# Substitutions in a minibinder against a pectinesterase inhibitor domain

The target is a pectinesterase inhibitor domain-containing protein from *Kalanchoe fedtschenkoi*.

Target sequence: MSPLLKLSSALTALLLLHVCTSAHFSLAISDQQIQQICACTNANITNGCIQFLTDADGFKSAPDVKKLAPLVIGILSDTVNETSNYTNYLKKGKSDKGDDKLGKLYIGCAELYDRASAEVHVALEAAKAGNVAVAKDQLEESREDVHDCLIGARELNVTDASYLPARNEIVEALLDIATCVIKFAS

Starting binder sequence: MTFKEFAKKKGLSREEYYEFEKTLAEILKKKGRMPMPRHSPRSVTDEELEEAYKEFKERKKNE

The two are predicted to dock like this:
């Protein structure tokens, strides 16, 4: 009894370890799931979406899309916060230089990004809590704020040579990705 | 090393950080890569970071 019982217990422990290891790989986000999520994004960012979801640390170890969402929204939140800081830097520079059109743009964008930052933070906390509906709604609000900044130079008929247009494109792409991730987390 | 770790190690001011990030994004785009945010070592190579840093320093000399 004791030798066979010890061997059976060792086999059970080995099988549990193998199942746990396999479960981590099997529960990880698959390449097919990444393809499905990124097919939801605008066509011009689909390849960037695949690269992003494939390359970032920790995404492949997420056990499902619902657990992937706060990881993606976390990177979006950091990026929105950094862009909010950048718009405030631009705003301060133009208030000292007296360029009315660019000053108006940067004041407006700083306000929009302050709101977007708060909205994405709520979306992040909702995603962590599994509240997909709140996360989706707050991402949509943030998307509108970022879009309003993105089109602001055209609406004011001003040329913006700063890094803000490129940062707007990056944030808009991340919002599209995050929105699609949340859609598949439902 | 991540973009943020690299920039911190180089001791960049806030203005320099933004210009360095812009330079890196342009280099990645020229290589056919999307200028997506890079928060992991796999998202950008140390060679790409050094290339962008050299270009950033060169641009700064011409200001």
């Amino acid at each position: 009894m004791s030798p066979l019982l010890k061997l059976s217990s060792a086999l059970t422990a080995l099988l549990l370890l193998h199942v746990c290891t396999s479960a981590h790989f099997s529960l990880a986000i698959s390449d097919q799931q990444i393809q499905q999520i990124c097919a939801c994004t605008n066509a011009n960012i689909t390849n960037g979406c695949i690269q992003f979801l494939t390359d970032a640390d920790g995404f492949k170890s997420a056990p499902d899309v619902k657990k992937l969402a706060p990881l993606v929204i976390g990177i979006l939140s950091d990026t929105v916060n950094e862009t909010s800081n950048y718009t405030n830097y631009l705003k301060k520079g133009k208030s000292d230089k007296g360029d009315d059109k660019l000053g108006k743009l940067y004041i407006g964008c700083a306000e929009l990004y302050d709101r977007a930052s708060a909205e994405v933070h709520v979306a992040l906390e909702a995603a962590k809590a599994g509240n997909v509906a709140v996360a989706k709604d707050q991402l949509e609000e943030s998307r509108e704020d970022v879009h309003d900044c993105l089109i602001g130079a055209r609406e004011l008929n001003v040329t913006d040579a700063s890094y803000l247009p490129a940062r707007n494109e990056i944030v808009e792409a991340l919002l599209d990705i995050a929105t699609c991730v949340i859609k598949f987390a439902s | 090393m991540t973009f943020k770790e690299f920039a911190k190690k180089k001791g960049l001011s806030r203005e320099e950080y933004y210009e360095f990030e812009k330079t890196l994004a342009e280099i990645l785009k020229k290589k056919g890569r999307m200028p997506m945010p890079r928060h992991s070592p796999r998202s950008v190579t140390d060679e790409e970071l050094e290339e962008a840093y050299k270009e950033f320093k060169e641009r700064k000399k011409n200001e």

All structures and outcomes here are computed predictions, and binding has not been measured.

## 1. Y18E and M34A

The double mutant Y18E/M34A scores below the starting design. Originally, Tyr18 in the binder's second helix lies against target Tyr86 and Tyr89, while Met34 in the following loop touches target Ile45 and Gly48. The model cannot place the mutant reliably. Lost nonpolar contact is a plausible cause, but either substitution could be responsible.

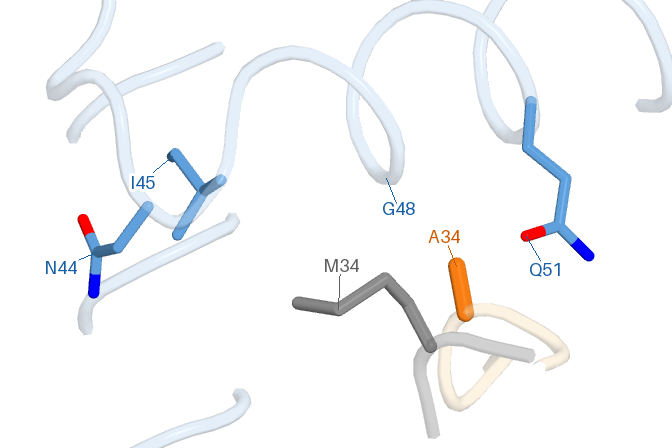
M34A laid onto the earlier pose, with the old side chain gray, the new one orange, and target Asn44, Ile45, Gly48 and Gln51 blue. The close-ups each come from a single predicted structure, whose polar contacts are dashed; a bond that most other predictions lack is treated as absent in the text.

## 2. R33S and P37D

Together, R33S and P37D are predicted to be harmful. In the starting binder's loop, Arg33 only grazes target Gln51, whereas Pro37 rests on target Ile170. The mutant's position is uncertain. A charge beside isoleucine and a less rigid loop may both be costly, although the pair does not isolate P37D.

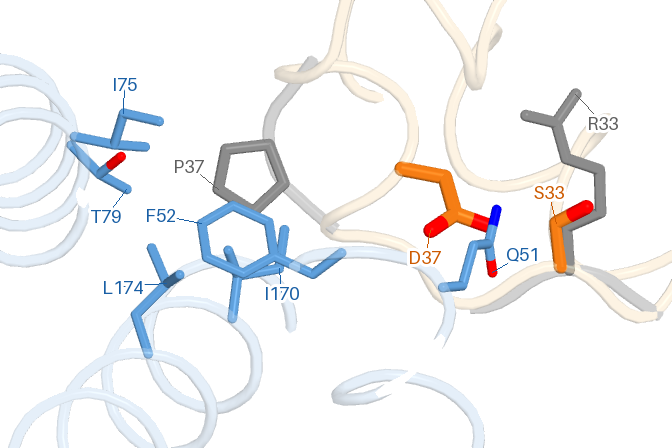
R33S and P37D laid onto the earlier pose, near target Gln51, Ile75, Ile170 and Leu174.

## 3. A25F and R38Q

With A25F and R38Q, the binder is more likely to bind, by the model. Ala25 in its second helix hardly reaches target Tyr163, but phenylalanine covers target Tyr163, Ala166 and Ile170. Binder Pro37 also gains contact with target Ile75, and binder Glu21 no longer sits near the like charge of target Glu82.

Loop position 38 makes no consistent contact before or after, so the new ring is the likelier contributor, though it is not tested alone. Both substitutions are carried forward.

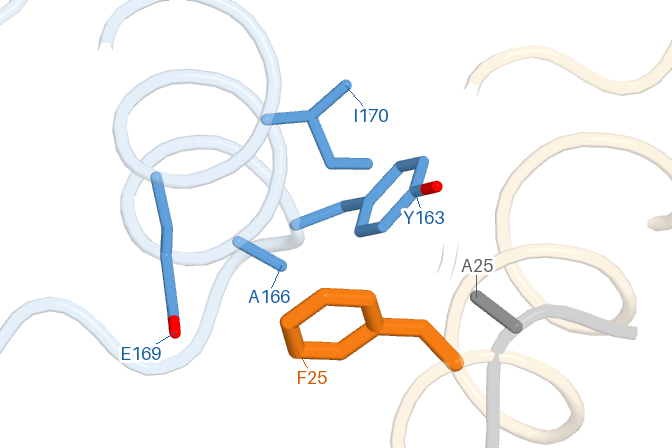
A25F with target Tyr163, Ala166, Glu169 and Ile170.

## 4. M36F

M36F scores about level with the best design so far and is not kept. Either side chain at this loop position sits against target Phe52 and Leu174, suggesting that the patch accepts different hydrophobic shapes. Binder Arg14 gains contact with target Tyr89, while binder Pro37 loses target Ile75 and Leu174.

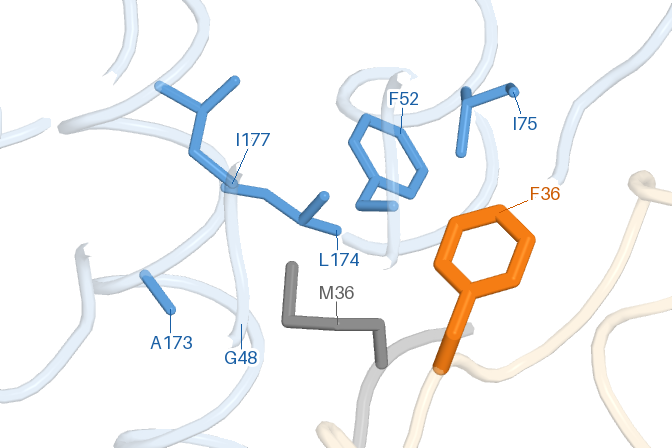
M36F among target Phe52, Ala173, Leu174 and Ile177.

## 5. E15M

E15M is computed to be unfavorable. Glu15, in the binder's second helix, only brushes target Tyr89. Methionine settles against that ring, but binder Tyr18 loses its contact with it. The new contact may therefore displace a more useful one between aromatic rings.

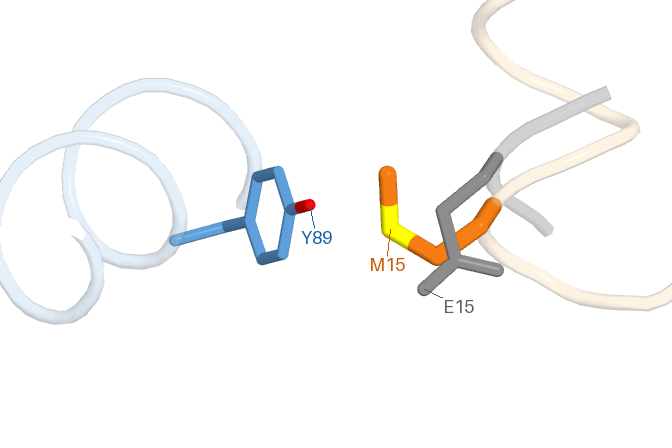
E15M beside target Tyr89.

## 6. E21P

The E21P mutant is less likely to bind, by the model. Binder Glu21 lies against target Tyr163, hydrogen-bonds to it and forms a salt bridge with target Arg167. With proline, no dependable complex emerges. Proline can supply neither polar interaction and lacks the backbone NH that a helix uses, so it may also distort the second helix.

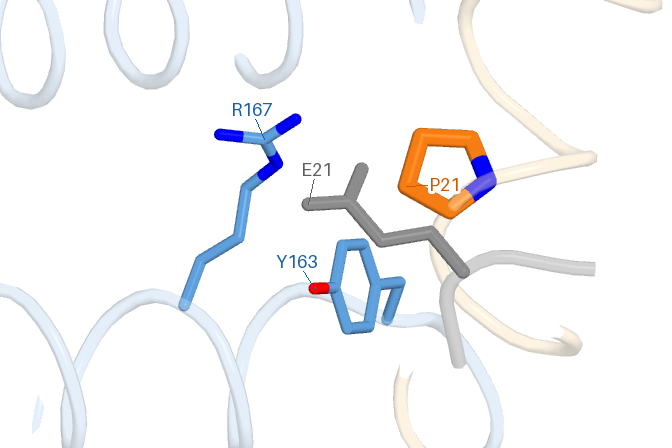
E21P with target Tyr163 and Arg167.

## 7. K29H

K29H scores far below the best design so far. Lys29, in the binder's second helix, forms a salt bridge with target Glu169, and the mutant has no reliable placement. Histidine is shorter and mostly uncharged at neutral pH, so it probably cannot maintain that pairing.

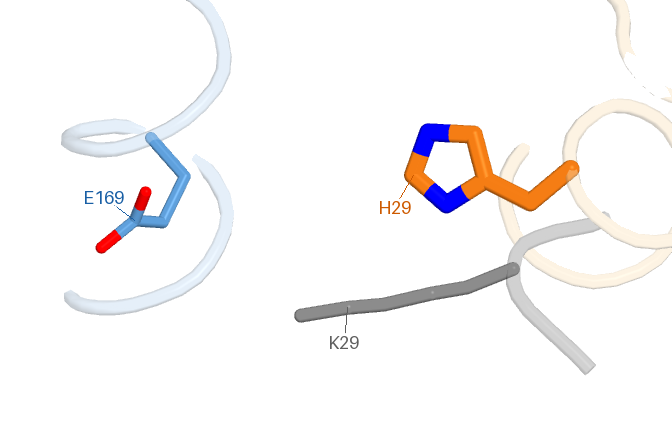
K29H beside target Glu169.

## 8. F25A and S40D

The combination of F25A and S40D is predicted to be harmless, but brings no gain and is dropped. Binder Ala25 keeps target Tyr163 while losing Ala166 and Ile170. In the loop, Ser40 skims target Asp55 and Asp57, and its replacement puts a like charge near Asp57.

These changes look costly and do not explain the level result. Other contacts come and go, and the new ones, from binder Arg14 to target Tyr89 and binder Arg33 to target Gln51, may compensate.

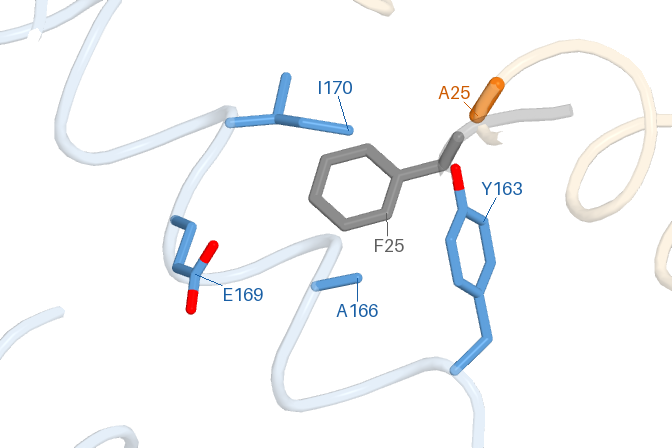
F25A with target Tyr163, Ala166, Glu169 and Ile170.

## 9. R14Y

R14Y is computed to be roughly neutral and is not retained. Arg14, in the binder's second helix, scarcely meets target Asn85, whereas tyrosine lies on target Tyr89. Binder Tyr18 again loses Tyr89, and binder Pro37 loses target Ile75, so gains and losses may cancel.

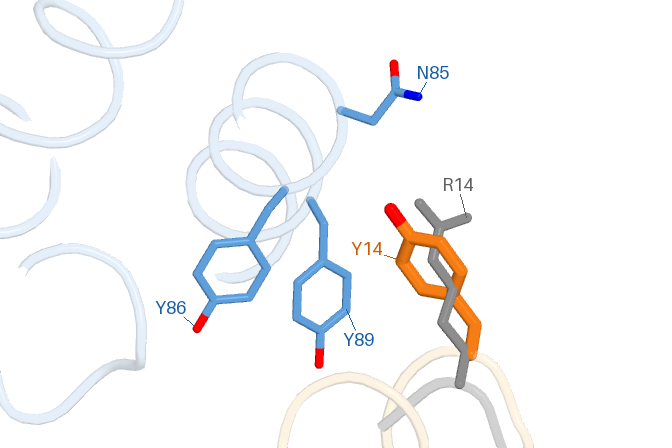
R14Y near target Asn85, Tyr86 and Tyr89.

## 10. F25L

F25L is predicted to be harmful. It removes the binder ring that spans target Tyr163, Ala166 and Ile170, leaving the complex uncertain. Since alanine is tolerated here alongside S40D, smaller size alone is a poor explanation. Branched leucine may fit this surface awkwardly.

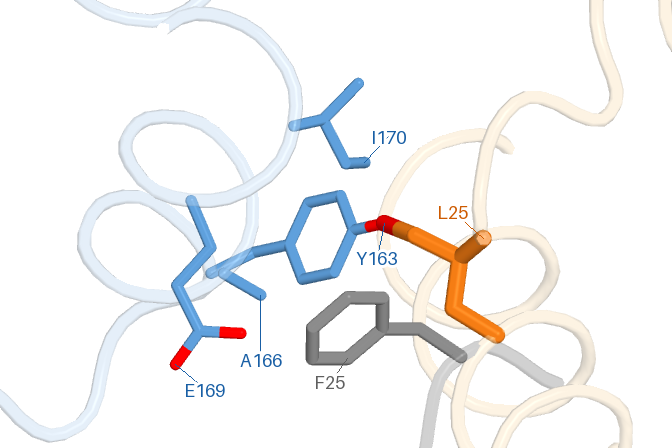
F25L with target Tyr163, Ala166, Glu169 and Ile170.

## 11. P35L and H39Q

The P35L/H39Q mutant scores above the best design so far and takes its place. Binder Pro35 grazes target Ile170, and leucine grazes both Ile170 and Tyr163. Binder position 39 remains in marginal contact with target Ile75. These contacts do not explain the gain, which might reflect the shape of the loop holding both residues.

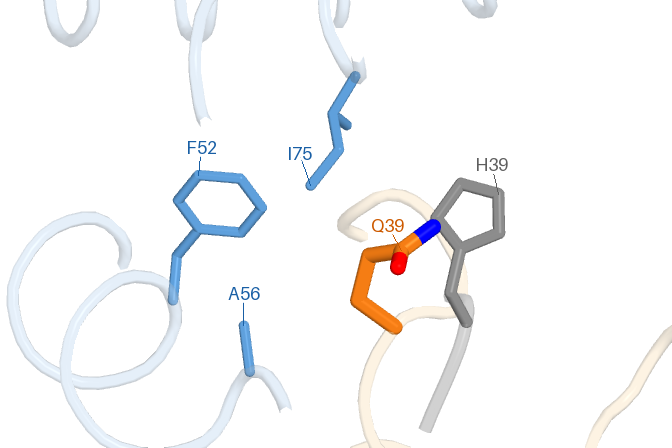
H39Q near target Phe52, Ala56 and Ile75.

## 12. Q39M

Q39M is computed to be strongly favorable and is carried forward. The loop residue itself does little at the interface, exchanging a faint contact with target Ile75 for faint ones with Gln51 and Asp55. However, binder Met36 gains contact with target Leu174, and binder Ser43 gains a hydrogen bond to target Asp55. The benefit seems indirect, perhaps through better seating of the loop.

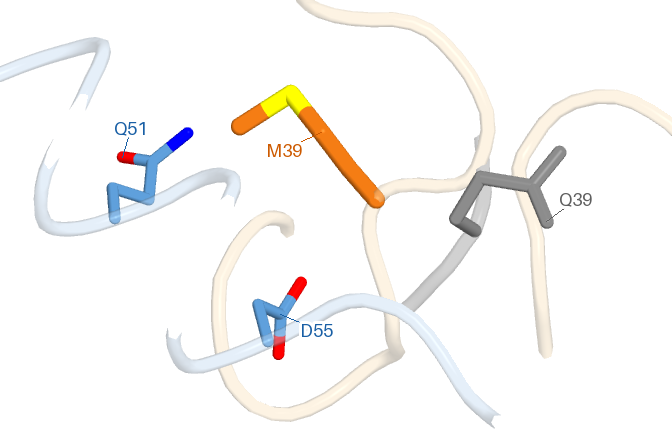
Q39M near target Gln51 and Asp55, with the old binder laid onto the new pose.

## 13. M34D and S40H

A binder carrying M34D and S40H is far less likely to bind, by the model. In the best design so far, Met34 rests on target Ala173, and Ser40 makes hydrogen bonds to target Asp55, including through the backbone. The mutant cannot be positioned with confidence. Aspartate may put charge on a nonpolar spot, and histidine may crowd the hydrogen bonds, but their effects cannot be separated.

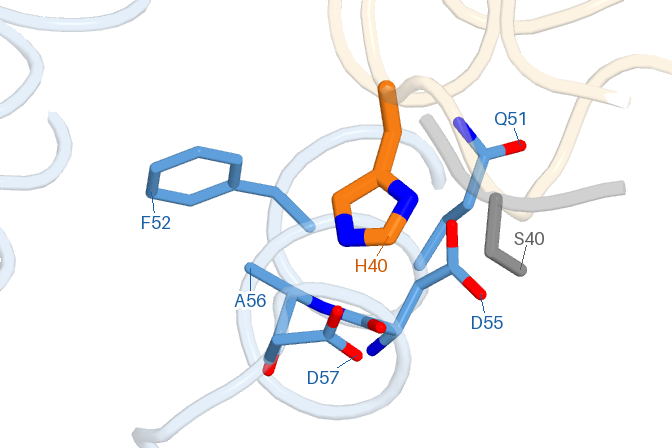
S40H laid onto the earlier pose, near target Gln51, Asp55 and Asp57.

## 14. P37E

P37E is predicted to be very harmful. Binder Pro37 nestles among target Ile75, Ile170 and Leu174. Glutamate gives up this hydrophobic cluster and lies near target Glu82, where repulsion is expected. Farther along the loop, Ser40 and Ser43 each lose a hydrogen bond to target Asp55. New contacts from binder Met34 and Met39 apparently cannot compensate. The result agrees with the earlier mutant containing P37D.

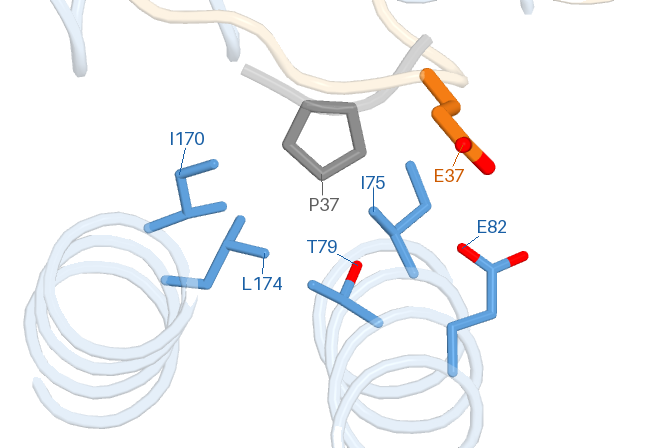
P37E among target Ile75, Glu82, Ile170 and Leu174.

## 15. E21L and K29H

E21L with K29H scores below the best design so far. On the binder's second helix, Leu21 still touches target Tyr163 but loses the hydrogen bond to it and the salt bridge to target Arg167. Binder His29 has no lasting contact to replace the bridge to target Glu169, and binder Ser40 loses a hydrogen bond to target Asp55.

Lost charge pairing probably explains the decline. It is smaller than for K29H alone, but the parent designs differ, so this does not show that leucine helps.

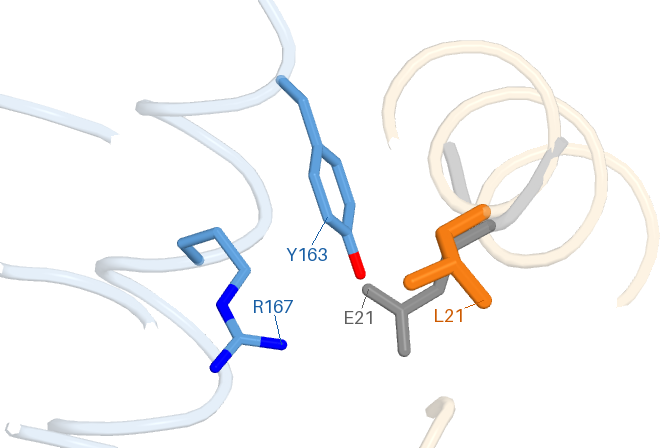
E21L with target Tyr163 and Arg167.

## The final design and what the predictions favor

The best design overall is mutant 12, which differs from the start by A25F, P35L, R38Q and H39M. It scores far above the starting design, and its interface is predicted with confidence.

Final binder sequence: MTFKEFAKKKGLSREEYYEFEKTLFEILKKKGRMLMPQMSPRSVTDEELEEAYKEFKERKKNE

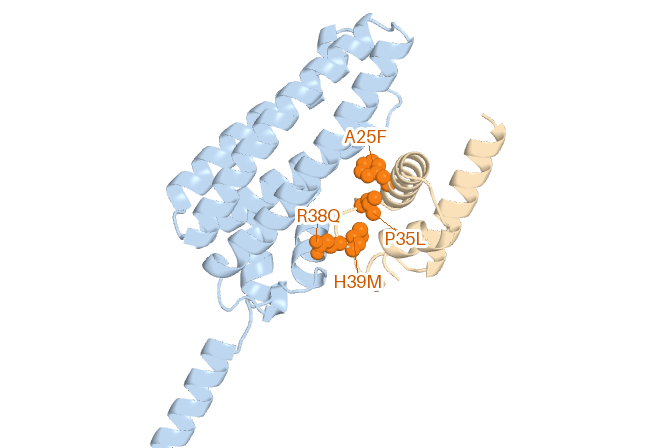
The final complex, with the target pale blue, the binder pale orange and the side chains that differ from the start as orange spheres.

Along the binder's second helix, the predictions favor aromatic packing supported by complementary charges. Tyr18 meets target Tyr86 and Tyr89, and Phe25 covers target Tyr163, Ala166 and Ile170, although the ring's own contribution remains uncertain. Acidic Glu21 pairs with target Arg167, and basic Lys29 with target Glu169.

In the binder's loop, they favor nonpolar residues followed by small hydrogen-bonding ones. Met34 lies on target Ala173, methionine or phenylalanine at 36 on target Phe52 and Leu174, and Pro37 among target Ile75, Ile170 and Leu174. Met39 appears to help indirectly, while Ser40 and Ser43 hydrogen-bond to target Asp55, which also pairs with binder Arg42.

The predictions argue against an acidic residue at binder position 37, proline at 21, leucine at 25 and histidine at 29. They also show no benefit from added packing on target Tyr89 when it comes at the expense of binder Tyr18.